# A nanobody against a YcxB-like protein from Streptomonospora

## The starting design and how it sits

The target is a YcxB-like protein domain-containing protein from Streptomonospora, possibly a single domain of it. All structures and outcomes here come from computation, and none has been checked by experiment.

Target sequence: MAWSAQEDGRQYEDAYRLQEIVGRRWLVMWGPASRRFWGFHRGPVLMAPLAAPTAPQLRDAITEAERWLPPSPH

Starting nanobody (VHH): QVQLQESGGGLVQAGGSLRLSCAASGHTFSINTMGWFRQAPGKEREFVGAIILSGGETSYADSVKDRFTISRDNAKNTVYLEMNNLKPEDTAVYYCAAFRLYGADSPGSGARTYWGQGTQVTVSS

Predicted starting complex, target first:
């Protein structure tokens, strides 16, 4: 079945809102082919991409992952 | 569930070295990262360092960088913390931790940090 912006409108909005919450340290996107929300860490420390079926689950994953990142230097 | 067992803690003189070990068992399939945190009395638990299991890349807190090294064995289920040039401010309970992206027990328990019981490291001056 083909997807469309109308069919996935909520998922794209959820990704946008989550992007606002997590700020510039993460790239958040909805993957229409994979049917998953993705989080990519943008910092100097590499981290494997995070994926989750729902935006709240990805948000929880990002929150947990940030405990593993060193604080930003001044 | 993931179970973590630390070993190797103890008392050491300032300037000395110590090696901690952590073995992971249980549902280890989706562990993304393993590493070490520490907690001194009256302080919050703080990040020490981690290793990404897929690629072996490491990261460290600035306070331990160049003194501590994290490595793993070929089986990927055991990690080590080599601590060199130890200072009294390194005195803490050291906790092994594992970051698992997905739980086997429910969809709602996806990303989670599992903790060991901790091992005491005491550095005397």
């Amino acid at each position: 079945m083909a997807w469309s912006a109308q069919e996935d409108g909520r998922q794209y909005e959820d990704a946008y809102r989550l992007q606002e919450i997590v700020g510039r340290r993460w790239l958040v996107m909805w993957g229409p082919a994979s049917r998953r929300f993705w989080g990519f860490h943008r910092g100097p420390v590499l981290m494997a991409p995070l994926a989750a079926p729902t935006a709240p689950q990805l948000r929880d994953a990002i929150t947990e992952a940030e405990r593993w990142l060193p604080p930003s230097p001044h | 569930q993931v179970q973590l067992q630390e070993s190797g803690g103890g008392l050491v003189q300032a300037g000395g070295s110590l090696r901690l070990s952590c073995a992971a068992s249980g549902h280890t399939f989706s562990i993304n990262t393993m590493g070490w945190f520490r907690q001194a009395p009256g302080k919050e638990r703080e990040f020490v360092g981690a290793i990404i299991l897929s690629g072996g890349e490491t990261s460290y807190a600035d306070s331990v960088k160049d003194r501590f090294t994290i490595s793993r064995d070929n089986a990927k289920n055991t990690v080590y913390l080599e601590m060199n040039n130890l200072k009294p401010e390194d005195t803490a309970v050291y906790y092994c931790a594992a970051f698992r992206l997905y739980g086997a027990d429910s969809p709602g328990s996806g990303a989670r940090t599992y903790w060991g019981q901790g091992t005491q490291v005491t550095v005397s001056s």

Numbering runs sequentially along each chain, without an antibody scheme. The nanobody gathers around W68, on a target helix, using T33 from CDR1, framework residues F37 and F47, A50 from CDR2, and A97, F99 and T113 from CDR3. CDR2 also lies along the target loop from V45 to M47, while CDR3 reaches L50 on the adjoining target strand.

Every mutation is in the nanobody, and each design is compared with its parent, the best design up to that point.

## CDR3 and CDR1 at the helix and strand

The first design combines G35→M, F99→I and L101→F, and comes out behind in the prediction. In the parent, G35 grazes target W68, F99 lies against target L50, E64, A65 and W68, and L101 also meets L50. The variant cannot be placed reliably, and the loss cannot be assigned to one mutation.

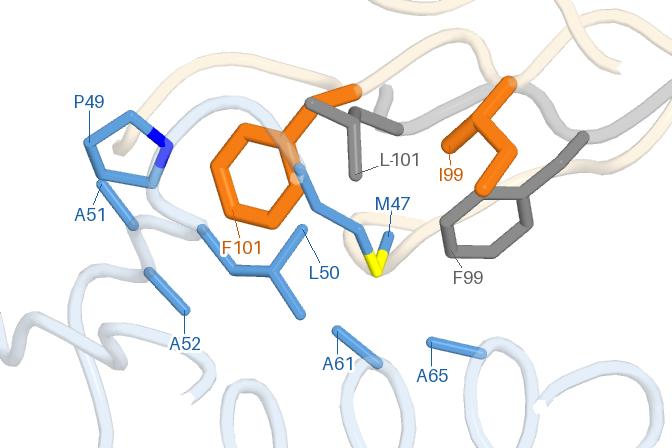
F99→I and L101→F near target M47, L50 and A65, with old side chains gray, new ones orange and target residues blue. Dashes in these pictures mark polar contacts in a single prediction; the text goes by what most predictions agree on, which may be fewer bonds.

F99→I alone is predicted to be severely damaging. No dependable binding mode emerges, but a shorter, branched isoleucine probably cannot span the target's strand and helix as the phenyl ring does. Why the previous design suffers less with the same mutation is unclear.

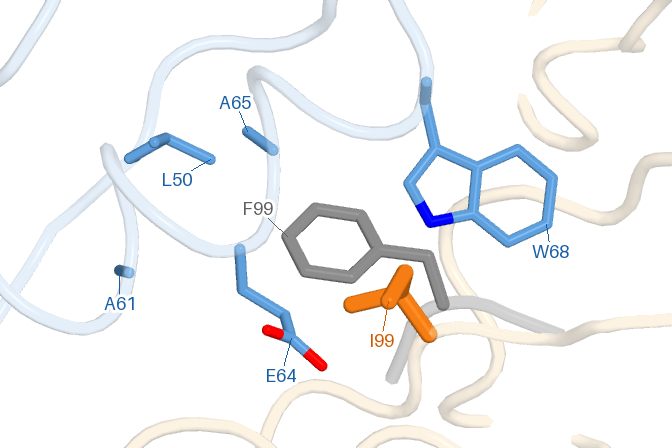
F99→I laid onto the parent's pose, with target L50, E64, A65 and W68.

N32→S, in CDR1, is predicted to be tolerated, with no real change. Both side chains only brush target A48, so shortening this polar residue seems to cost little. The parent keeps N32.

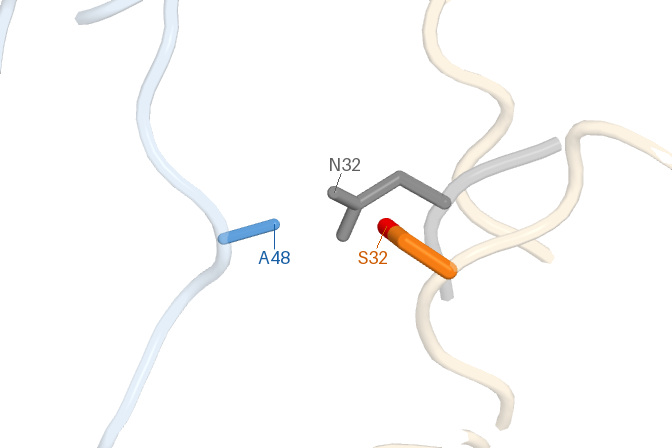
N32→S beside target A48.

With F99→R, the design is inferior by the score. Arginine could in principle pair with target E64, but there is no reliable pose to support that. Its charge may sit poorly among target L50, A65 and W68, which the phenylalanine covers.

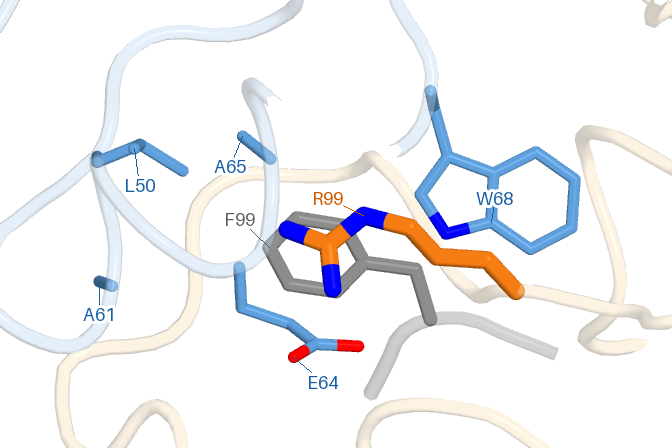
F99→R among target L50, E64, A65 and W68.

Together, T33→S, F99→W and T113→V are predicted to destabilize the complex greatly. All three parent residues touch target W68, and T113 hydrogen-bonds to it and to target E64. Valine lacks threonine's hydroxyl and tryptophan may crowd the site, though the variant's placement is too uncertain to tell which matters.

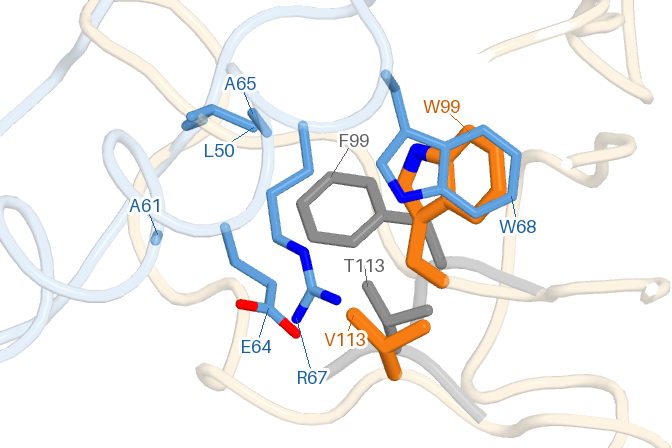
F99→W and T113→V laid onto the parent's pose, near target E64, R67 and W68.

L101→I comes out ahead in the prediction and is carried forward. Leucine contacts only target L50, whereas isoleucine also reaches M47 and A48. The pose shifts, bringing binder F99 against target M47 and costing T113 its backbone hydrogen bond to target E64. Branching closer to the backbone seems to fit this nonpolar patch well enough to outweigh that loss.

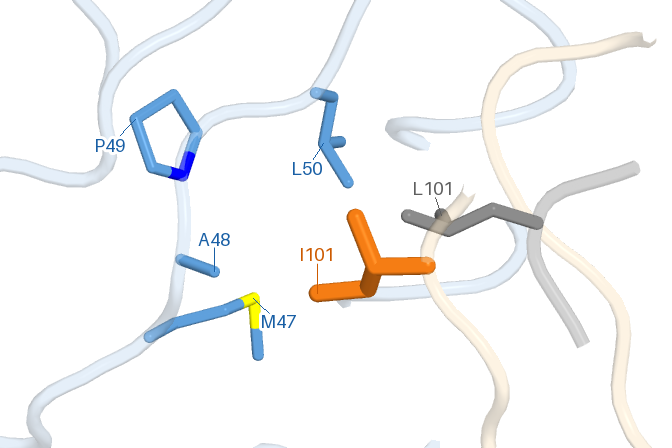
L101→I with target M47, A48, P49 and L50.

## The surroundings of target W68

G35→Y is far inferior by the score. The CDR1 glycine sits at the edge of target W68, and the tyrosine variant has no trustworthy pose. A large ring probably takes up room that the tryptophan or nearby binder side chains need.

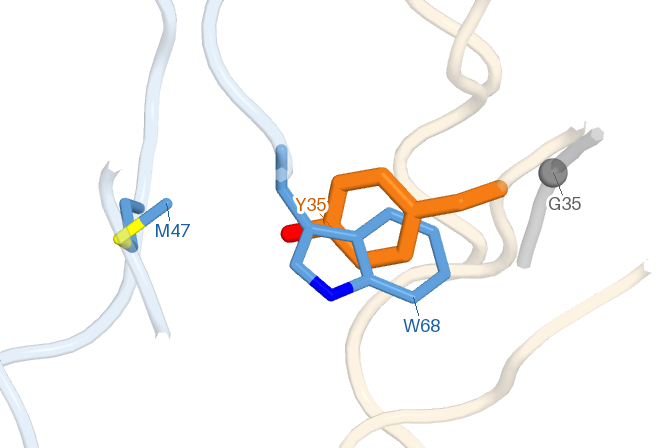
G35→Y laid onto the parent's pose, beside target M47 and W68.

The combination of N32→F, S59→V and T113→K falls far behind in the prediction. The nanobody docks differently: K113 trades threonine's hydrogen bonds with target E64 and W68 for packing against L46 and a bond to its backbone. V59 moves from the fringe of target V45, W68 and P70 to L27, M29 and F40, while F32 finds no lasting partner. These new contacts apparently cannot replace the hold on the helix.

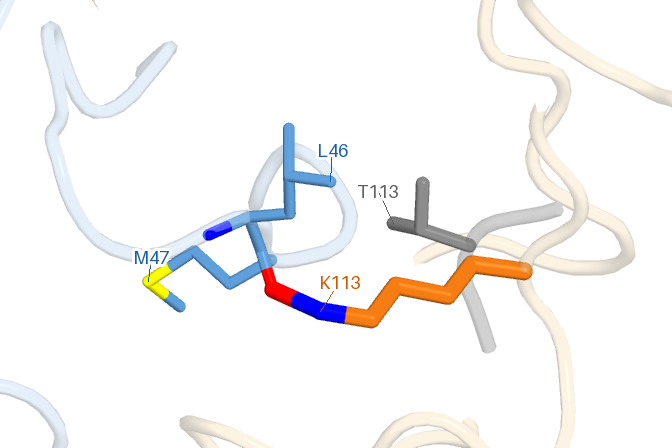
T113→K near target L46 and M47, with the old binder laid onto the new pose.

A97→V, at the base of CDR3, is predicted to be highly damaging. Alanine's methyl group rests directly against target W68, and the valine variant cannot be docked with confidence. The likely reading is a fit too tight for two more methyl groups.

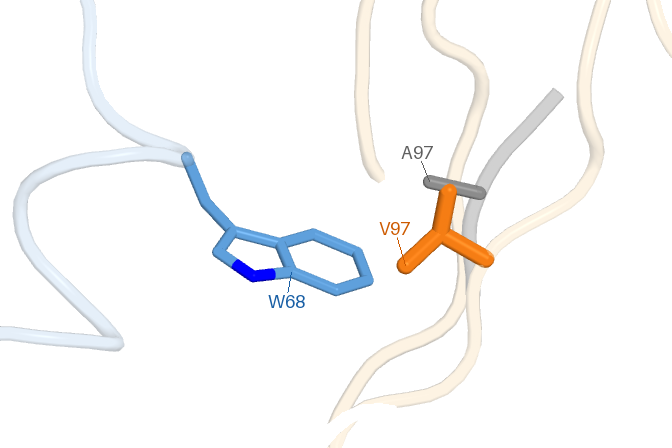
A97→V beside target W68.

## The CDRs along the target loop and strand

I52→V, in CDR2, is level with the parent by the score and is not kept. Isoleucine only skims target V45 and L46, while valine settles against L46. Either branched hydrophobic residue appears adequate.

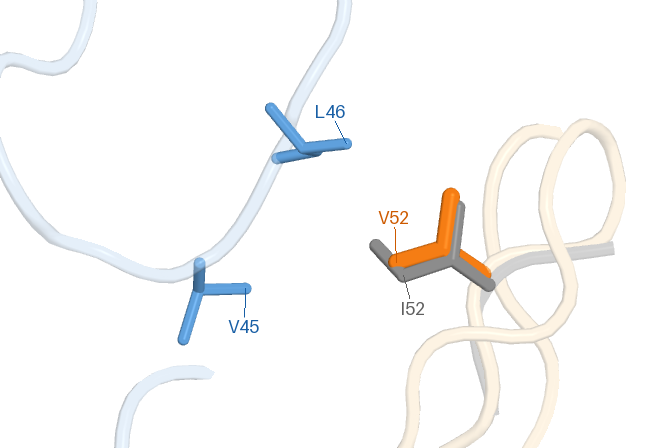
I52→V with target V45 and L46.

T33→S, E57→Q and Y102→F are jointly predicted to stabilize the complex, and all three enter the parent. Where E57 hardly reaches target L46, Q57 hydrogen-bonds to the target backbone at P44 and L46 and lies against V45. An amide can donate hydrogen bonds to backbone carbonyls, which a carboxylate cannot, so this is a plausible source of the gain, though it is not isolated. S33 retains contact with target W68, and F102 stays marginal at target A51. Elsewhere, binder I52 gains packing with target L46, and S109 with target A52 and P53.

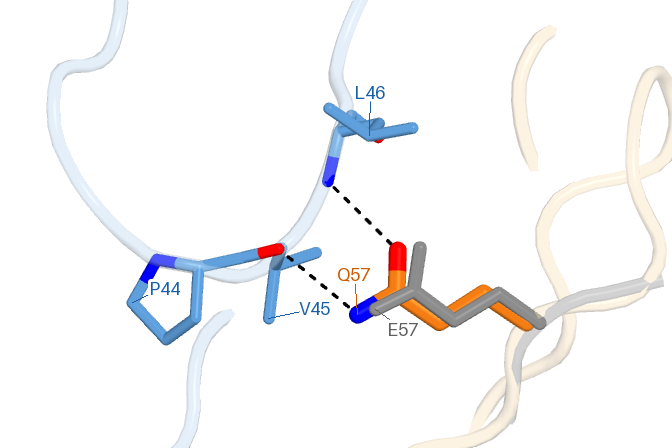
E57→Q alongside target P44, V45 and L46.

M34→L comes out far behind in the prediction. This CDR1 methionine makes only glancing contact with target W68 and the variant has no reliable pose, so the contacts do not explain the drop.

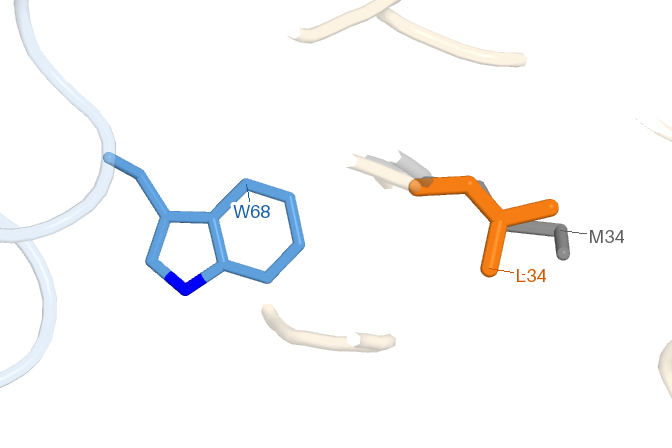
M34→L laid onto the parent's pose, near target W68.

The design with L53→V, D105→S and S109→G is superior by the score and becomes the parent. Binder positions 53 and 105 have no persistent target contact before or after. G109 gives up serine's packing with target A52 and P53, and merely brushes A51. The contacts do not account for the gain; glycine may let CDR3 lie more comfortably along the strand, but the three effects are not separated.

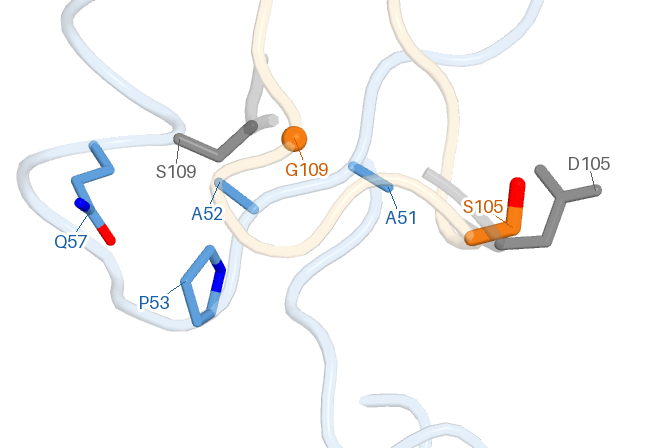
S109→G and D105→S near target A51, A52, P53 and Q57.

## Across the helix face and its borders

G35→D, A104→V and T113→V together are predicted to be very damaging, and no convincing pose results. In the parent, G35 borders target W68, A104 rests on target W38, and T113 hydrogen-bonds to target E64 and W68. A charge beside the tryptophan, extra bulk at the strand and the missing hydroxyl could each contribute.

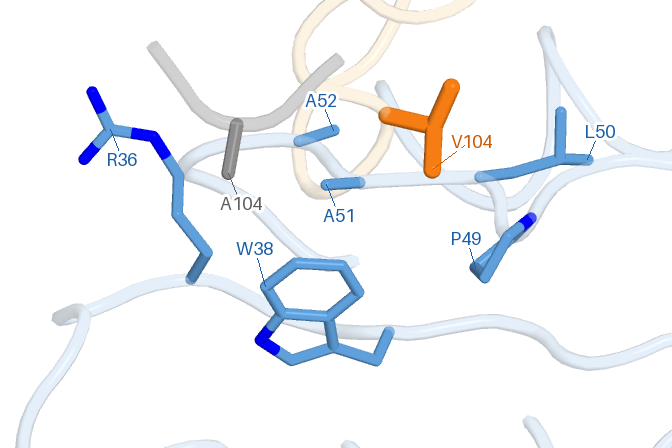
A104→V laid onto the parent's pose, with target R36, W38 and P49 to A52.

Combining Q57→L, S59→D and A97→P is predicted to destabilize the complex heavily. The new arrangement is uncertain, but leucine cannot make glutamine's hydrogen bonds to the target loop. Aspartate adds charge where serine meets target P70, and proline may distort the strand that holds position 97 against target W68.

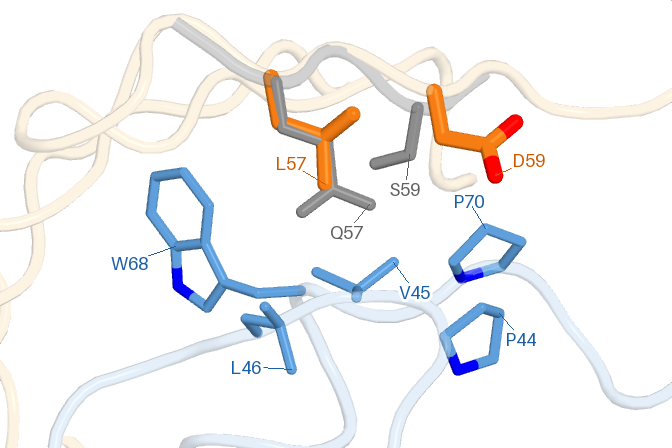
S59→D and Q57→L laid onto the parent's pose, near target P44, V45, L46 and P70.

N32→S, M34→L and R112→K leave the prediction essentially unchanged, and the parent stands. S32 loses the hydrogen bond that N32 now makes to the backbone of target A48. K112 comes lightly against target E64, where arginine has no stable contact, and L34 remains peripheral to target W68. The earlier penalty for M34→L therefore seems to depend on the surrounding sequence.

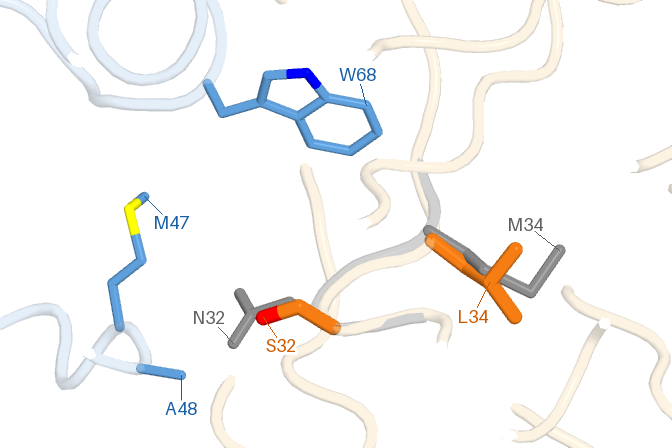
N32→S and M34→L with target M47, A48 and W68.

A design carrying S59→I, G110→I and A111→R is far inferior by the score, with no well-defined pose. In the parent, S59 contacts target P70, G110 forms a backbone-to-backbone hydrogen bond with target A51, and A111 lies just within reach of target L50, A61 and E64. Enlarging these small residues may prevent such a close approach.

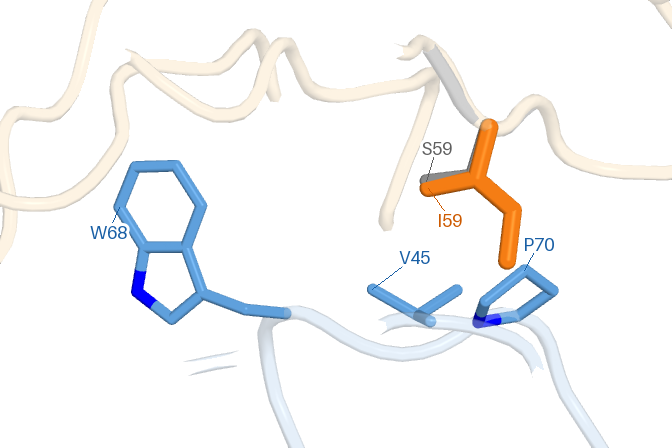
S59→I laid onto the parent's pose, beside target V45, W68 and P70.

S33→G, F99→L and G109→N come out behind in the prediction. L99 keeps target W68 but loses M47, E64 and A65, G33 nearly lets go of W68, and N109 grazes the target's Q57 instead of A51. Binder N32 also loses its hydrogen bond, and T113 its packing with target E64. New packing of A111 against target A61 and E64 seems too little to offset the thinner cover around the helix.

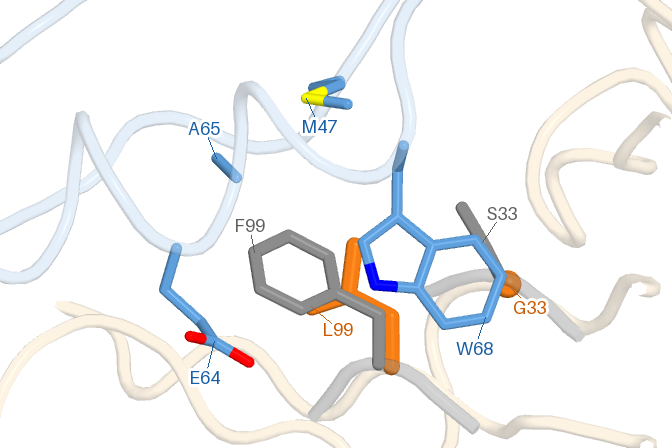
F99→L and S33→G among target M47, E64, A65 and W68.

I52→Y, G108→K and G110→F are predicted to be strongly damaging as a set. Y52 keeps target V45 and adds a hydrogen bond to the backbone of target W68, while K108 loses glycine's faint contact with target A52 and P53. F110 meets target A52 and Q57 but forfeits the backbone bond to A51. The binder's own Q57 loses its bond to target P44, and T113 its packing with target E64. The larger side chains appear to win contacts at the expense of more useful ones.

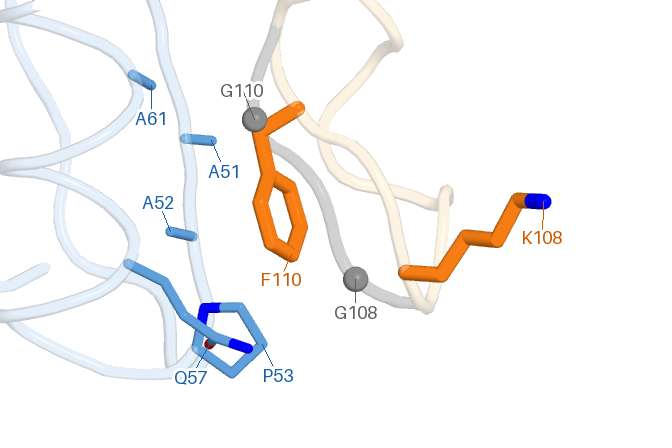
G110→F and G108→K near target A51, A52, P53 and Q57.

## The whole interface

The best design carries T33→S, L53→V, E57→Q, L101→I, Y102→F, D105→S and S109→G. It comes out far ahead of the start in the prediction, and its interface is modelled with confidence.

Final nanobody: QVQLQESGGGLVQAGGSLRLSCAASGHTFSINSMGWFRQAPGKEREFVGAIIVSGGQTSYADSVKDRFTISRDNAKNTVYLEMNNLKPEDTAVYYCAAFRIFGASSPGGGARTYWGQGTQVTVSS

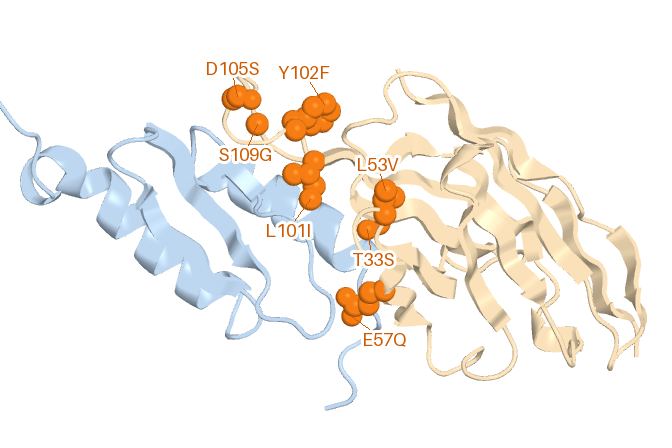
The final complex, with the target pale blue, the binder pale orange and side chains that differ from the start as orange spheres.

The predictions favor a close-fitting pocket for target W68, formed by binder S33, F37, F47, A50, A97, F99 and T113, with W115 against neighboring target R67. Position 99 does best as phenylalanine, which beats isoleucine and arginine in direct comparisons. Glycine at 35 and alanine at 97 appear to leave the room this pocket needs. Threonine at 113 supplies hydrogen bonds to target E64 and W68, although it is only ever replaced alongside other mutations.

Around that core, the predictions favor isoleucine at 101 against target A48 and L50, isoleucine or valine at 52, and glutamine at 57 to bond with the target loop's backbone. They also favor designs that keep CDR3 small along the target strands, with A104 against target W38 and G110 paired with target A51.

The changes to avoid, by the same predictions, are added bulk at 35 or 97, loss of the phenyl ring at 99, and combinations that remove the hydroxyl at 113 or put a large side chain at 110.